A binder for the DUF2249 domain-containing protein from Cuniculiplasma faced a chemically mixed site: a helix with exposed nonpolar side chains, bordered by charged residues and a glycine-containing loop. The problem was to cover the greasy surface without leaving polar groups buried and unpaired.

Target sequence: MIEEDYRYISCGGDPLTYLKSAFKAMKIELEPGQEGRMLFMMEKFPYDRNIFSSLANQNAMDITKFEEKDGELTIEMVRNQQN

Starting design, a 94-residue minibinder: SKREKKLEKLKELINKAESGGLTFKEYEEIGDLASEIVEKSKSKEAKRLFAQFLRENGELLMEAGGKKELKVKEKDAKILVSLLKKVLKLLEEE

Modelled complex:
């Protein structure tokens, strides 16, 4: 499992633009069938689950865990077996 | 081959970026071309470095308010170009 911790990035400008880059980067590093994890602060990325699911799906990944706890968001995903 | 043509184009674009004055949109276009090659690469290191480029470029664009038409500052461009050059070298060694 590859884990990327985004809890301590400097927030500014356009957080959605950063999320797009984070999901593209995870796609590049994951092999098909491999799992990944991303950690966020909810206040810096105040988006509904459907936004995260859409970004994962656009990058050939499916979300397998979406956990909100104590102001933190943990997302797990798997890279699809497709090319 | 198609891969060789893409590598030649990628090298041209990286050299252009090194000369300076490129926008975030132009770096995105370079990244899109590089992605086509890196996704098929067997090099975990090329993938790791390219993922780092994506994260660095994404952070800079976020700080710029998502304004892709803005030019990337010289100091930031040096970071992005350095990563792209390392990726290119590894892809050329395949």
């Amino acid at each position: 499992m590859i884990e990327e911790d985004y809890r301590y990035i400097s927030c500014g400008g356009d957080p959605l633009t950063y999320l797009k880059s984070a999901f593209k980067a995870m796609k590049i590093e994951l092999e098909p069938g491999q799992e990944g994890r991303m950690l966020f602060m909810m206040e810096k990325f105040p988006y509904d689950r459907n936004i995260f699911s859409s970004l994962a799906n656009q990058n050939a990944m499916d979300i397998t865990k979406f956990e909100e706890k104590d102001g933190e968001l943990t997302i797990e995903m798997v890279r699809n077996q497709q090319n | 081959s198609k891969r060789e043509k893409k590598l030649e184009k990628l090298k041209e674009l990286i050299n252009k970026a090194e000369s300076g004055g490129l926008t975030f949109k132009e770096y995105e276009e370079i990244g899109d071309l590089a992605s086509e090659i890196v996704e098929k690469s067997k090099s975990k290191e090329a993938k790791r470095l390219f993922a780092q480029f994506l994260r660095e470029n994404g952070e800079l664009l976020m700080e710029a308010g998502g304004k892709k038409e803005l030019k990337v500052k010289e100091k930031d461009a040096k970071i992005l170009v350095s990563l792209l050059k390392k990726v290119l070298k590894l892809l050329e060694e395949e």

Every structure and every change in binding described here was computed, not measured. Each trial was made on the best design so far, the incumbent, and compared with it.

## Trial 1: F50H+M62F

In binder helix 3, F50 rested on target I28, while M62 lay against target D14, P15 and Y18 and shared a main-chain hydrogen bond with D14. With F50H+M62F, predicted affinity decreased. H50 still touched I28, and F62 reached further along the target loop, but the main-chain bond disappeared. A rigid ring may have displaced the backbone, or histidine may have been too polar for I28.

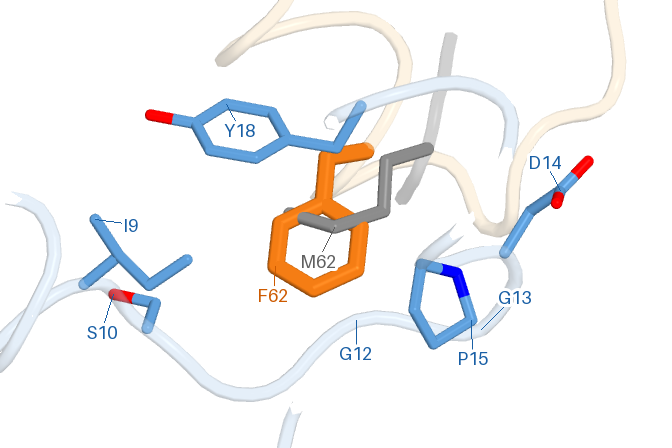
M62F near target D14, P15 and Y18, with the old side chain gray, the new one orange and target residues blue. The close-ups each come from a single predicted structure, whose polar contacts are dashed; only those that persist from model to model count as bonds in the text.

## Trial 2: E28Q+G58F

Binder E28, in helix 2, grazed target K24, and G58, in helix 3, only brushed target T17, Y18 and S21. The pair ranked far worse. Q28 made no lasting contact. F58 pressed on Y18 and S21, while binder E59 and L61 lost their packing and M62 its main-chain bond. The ring probably wedged the two helices apart.

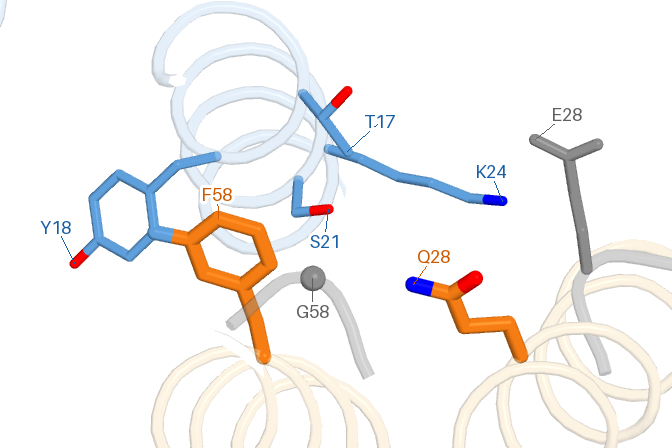
G58F and E28Q with target T17, Y18, S21 and K24.

## Trial 3: F50Y+A51V

Binder F50 touched target I28, and its neighbor A51 sat against target A25 and E29. Computed binding went down sharply. Both new residues kept those partners, and V51 also reached I28, but binder R55 lost its packing on target Y6 and A25, and M62 its main-chain bond. Extra bulk at a snug spot may have shifted the whole helix.

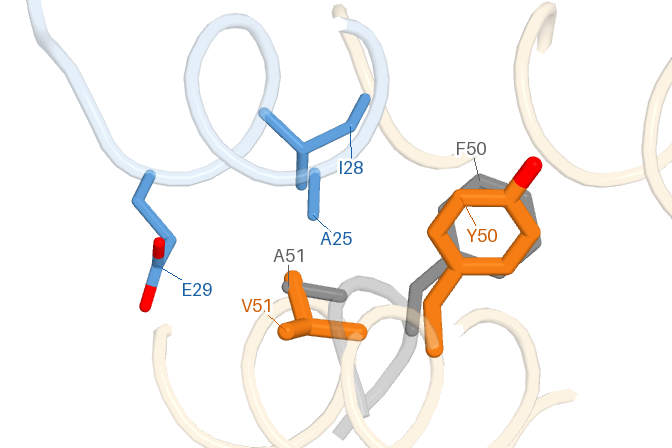
A51V and F50Y with target A25, I28 and E29.

## Trial 4: S35M+M62H

Binder S35, in helix 2, hardly reached target I28, whereas M62 was settled against target D14, P15 and Y18. The design ranked worse. Yet M35 packed against target K24 and I28, and H62 hydrogen-bonded to the backbone of the target loop. These additions may not have repaid the loss of methionine's nonpolar fit and the bond between the two main chains.

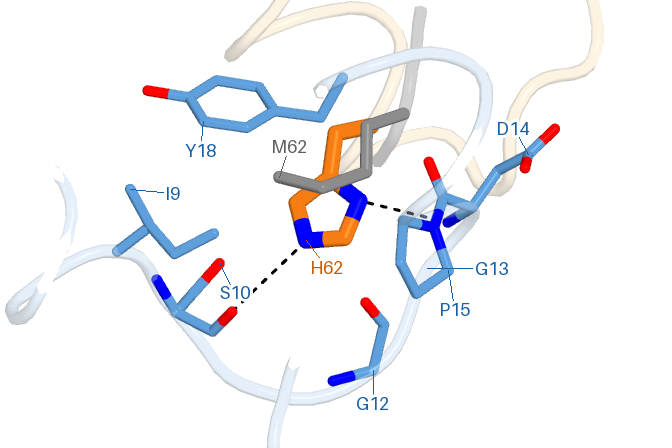
M62H beside target S10, G12, D14 and Y18.

## Trial 5: E28D+E39I

In helix 2, binder E28 skimmed target K24 and E39 formed a salt bridge with target K27. Predicted affinity increased, and E28D+E39I was carried forward. D28 had no stable partner, while I39 nestled against target K27, I28 and R79. Lysine and arginine have long hydrocarbon stems, and covering them may have been worth more than an exposed salt bridge, although neither substitution was tested alone.

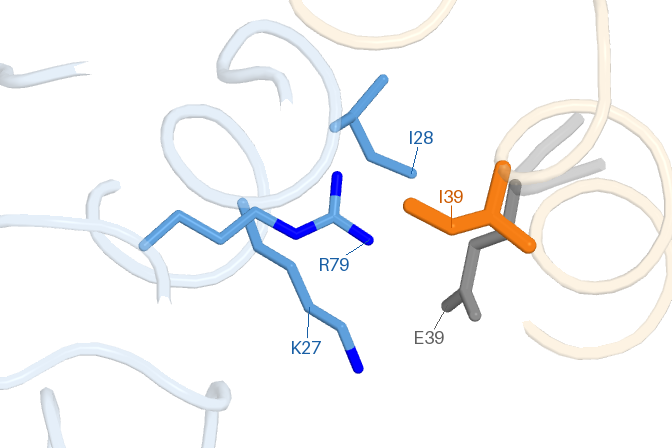
E39I with target K27, I28 and R79.

## Trial 6: E59Y+L61H

In helix 3, binder E59 leaned on target Y18 and L61 on target T17. This pair ranked better and joined the incumbent. Y59 spanned target I9 and Y18, and H61 stayed on T17. An aromatic ring plausibly suited that nonpolar patch better than a carboxylate, though the histidine may also have contributed.

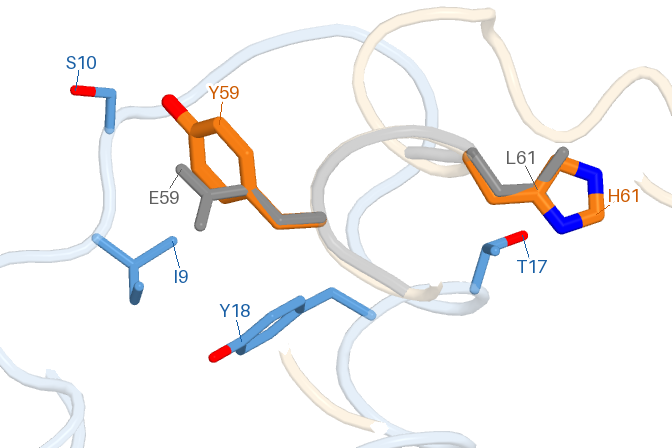
E59Y and L61H with target I9, T17 and Y18.

## Trial 7: L33V+K44R

Neither binder L33, in helix 2, nor K44, in helix 3, was in regular contact with the target. The substitutions were predicted to be tolerated, ranking about level, and were not kept. V33 and R44 also stayed clear of the target, which probably explained the indifference.

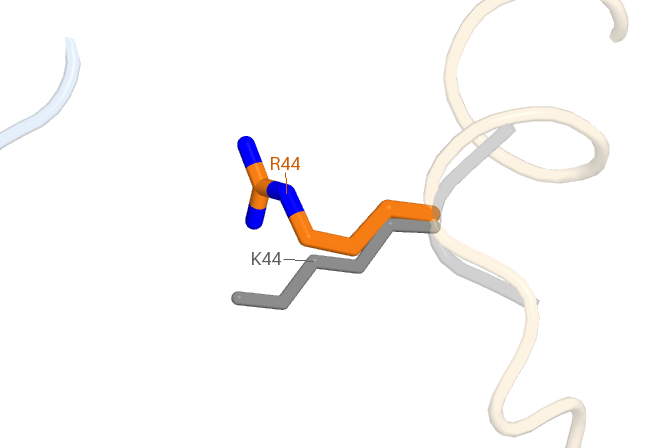
K44R, with no target residue near enough to draw.

## Trial 8: R55K+G58L

In helix 3, binder R55 formed salt bridges with target E4 and E29 and lay on target Y6; G58 lightly met target T17, Y18 and S21. The combination was predicted to be severely damaging. The binder could not be placed reliably, so no new contacts could be read. Crowding at position 58, as suspected with phenylalanine, was plausible, but lysine's share was unknown.

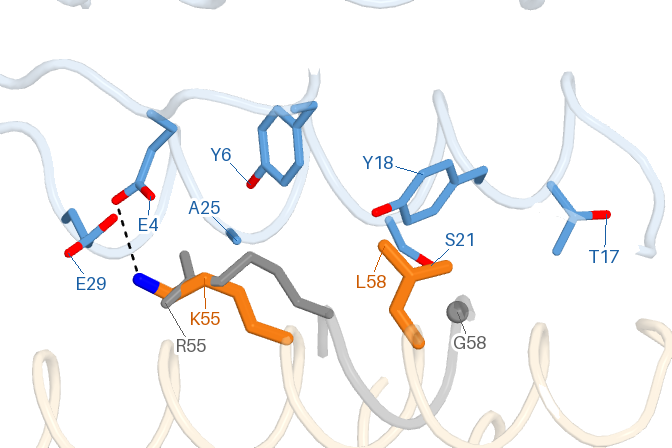
R55K and G58L with target E4, Y6, Y18, S21 and E29.

## Trial 9: I39Y+M62S

Binder I39 covered target K27, I28 and R79, and M62 covered target D14, P15 and Y18. Computed binding went down. Y39 gained a hydrogen bond to R79 but left I28. S62 kept the main-chain bond and added bonds to the loop backbone, but no longer packed against D14 or P15. At both sites, hydrogen bonds may have been a poor exchange for nonpolar contact.

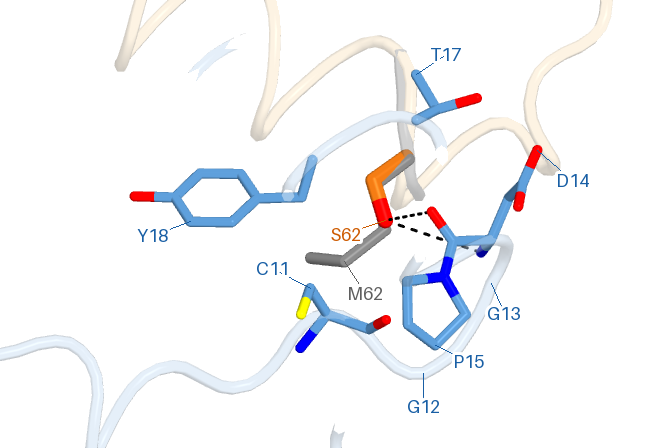
M62S near target C11, D14, P15 and Y18.

## Trial 10: L54N+Y59F

Binder L54, in helix 3, lay across target K24 and A25, and Y59 across target I9 and Y18. The variant ranked worse than the incumbent. F59 kept both partners, whereas N54 kept only A25. The shorter, polar asparagine was the likelier cause, though a role for the tyrosine hydroxyl was not excluded.

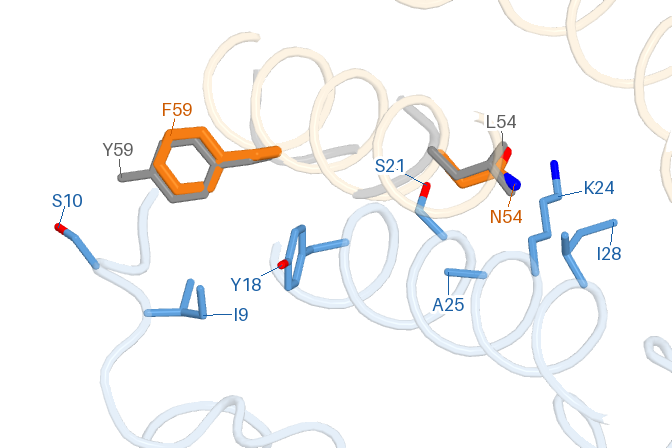
L54N and Y59F with target I9, Y18, K24 and A25.

## Trial 11: Y59R+M62V

Binder Y59 and M62 shared target Y18, the first also touching target I9 and the second target D14 and P15. Predicted affinity decreased steeply. R59 scarcely reached Y18. V62 met target C11, G12 and Y18 but lost D14, P15 and the main-chain bond. Weakening both holds on one patch probably compounded the cost.

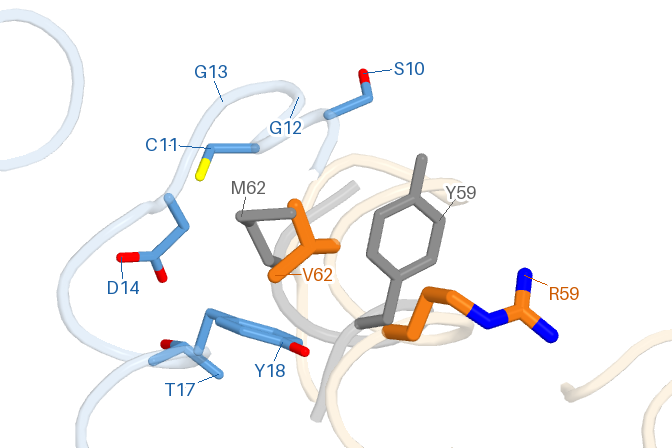
M62V and Y59R with target C11, G12, D14 and Y18.

## Trial 12: V38P+L54A

Binder V38, in helix 2, rested on target I28, and L54 on target K24 and A25. These substitutions were predicted to be damaging. P38 lost steady contact, binder I39 came away from all its partners, and A54 reached only A25. Proline, lacking a backbone NH, may have distorted helix 2, while alanine appeared too short for K24.

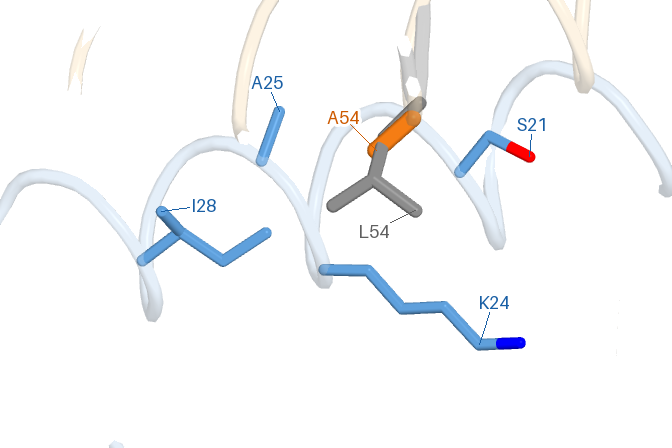
L54A with target S21, K24, A25 and I28.

## Trial 13: R55V+G66V

Binder R55 engaged target E4, Y6 and E29, while G66, in the loop after helix 3, grazed target D14 and T17. The design ranked far worse. V55 touched target Y6 and Y18 but could form no salt bridges, V66 pressed on D14, and helix 2 lost some packing. Lost charge pairing, a stiffer loop or both could have been responsible.

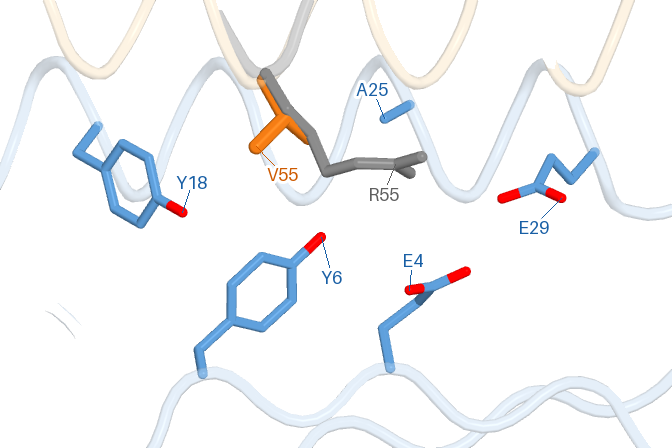
R55V with target E4, Y6, Y18 and E29.

## Trial 14: R55W+G65H

Binder R55 bridged target E4 and E29 beside Y6, and binder loop residue G65 brushed target G13 and D14. Computed binding was essentially unchanged, and the incumbent stayed. W55 spread over target E4, Y6, A25 and E29 and hydrogen-bonded to Y6, while H65 touched G13. The broad indole may have offset the lost salt bridges, possibly helped by H65 or a new bridge from binder D32 to target K24.

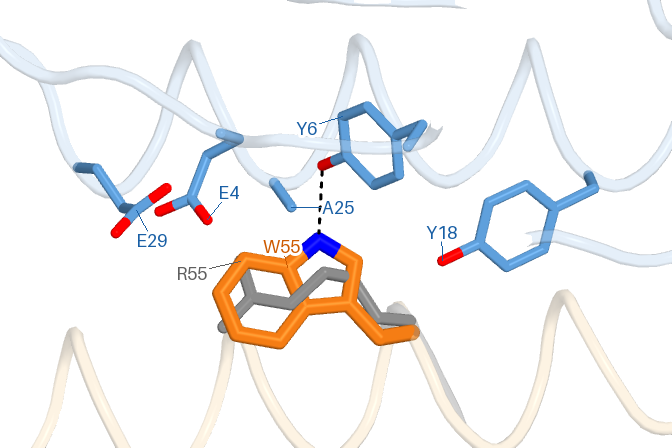
R55W with target E4, Y6, A25 and E29.

## Trial 15: Y59R+G66A

Binder Y59 lay on target I9 and Y18, and G66 just reached target D14 and T17. A large decrease in predicted affinity followed. R59 kept Y18 but lost I9, A66 met D14, and binder I39 slipped off target R79. Arginine again seemed a poor substitute for the ring, but both replacements of G66 had also accompanied large drops, leaving the cause unresolved.

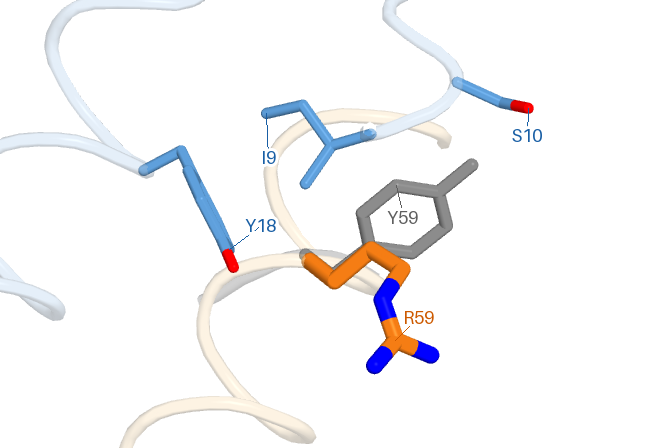
Y59R with target I9, S10 and Y18.

## Trial 16: K47V+M62K

Binder K47, in helix 3, touched target I28 and paired with target E31, close to the like charge of target R79; M62 held target D14, P15 and Y18. Computed binding went far down. No trustworthy arrangement of the complex emerged, so contacts could not explain the drop. Losing a salt bridge and putting a charge in methionine's niche were both possible causes.

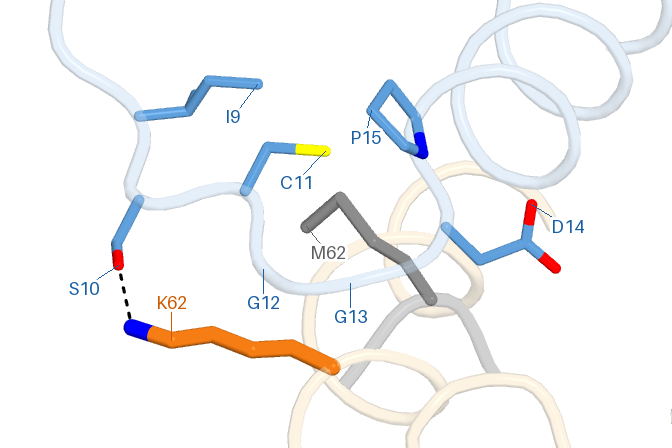
M62K beside the target loop from I9 to P15.

## The final design

The best design came from trial 6, carried E28D+E39I+E59Y+L61H, and ranked far better than the start, with a confidently predicted interface.

Final sequence: SKREKKLEKLKELINKAESGGLTFKEYDEIGDLASEIVIKSKSKEAKRLFAQFLRENGYLHMEAGGKKELKVKEKDAKILVSLLKKVLKLLEEE

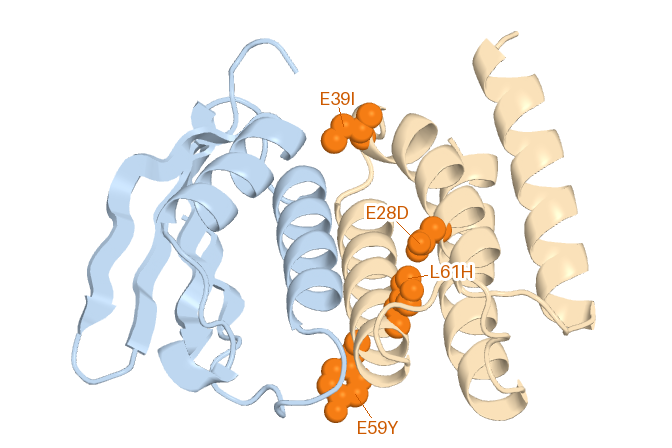
The final complex, target pale blue and binder pale orange, with side chains that differ from the start as orange spheres.

The predictions favored nonpolar cover for the target helix: binder V38, I39 and F50 around target I28, a small A51 against target A25, and L54 long enough to reach target K24. Toward the target loop, they favored tyrosine at binder position 59, over target I9 and Y18, and flexible methionine at 62, its main chain bonded to target D14, with binder H61 on target T17. Binder K47 and R55 answered the acidic rim, although tryptophan at 55 was tolerated in one pairing.

Because substitutions always came in pairs, the cautions remained inferences. The predictions disfavored added bulk at binder A51, G58 and G66, proline in helix 2, shorter side chains at 54 or 55, arginine at 59, and giving up nonpolar packing for extra hydrogen bonds.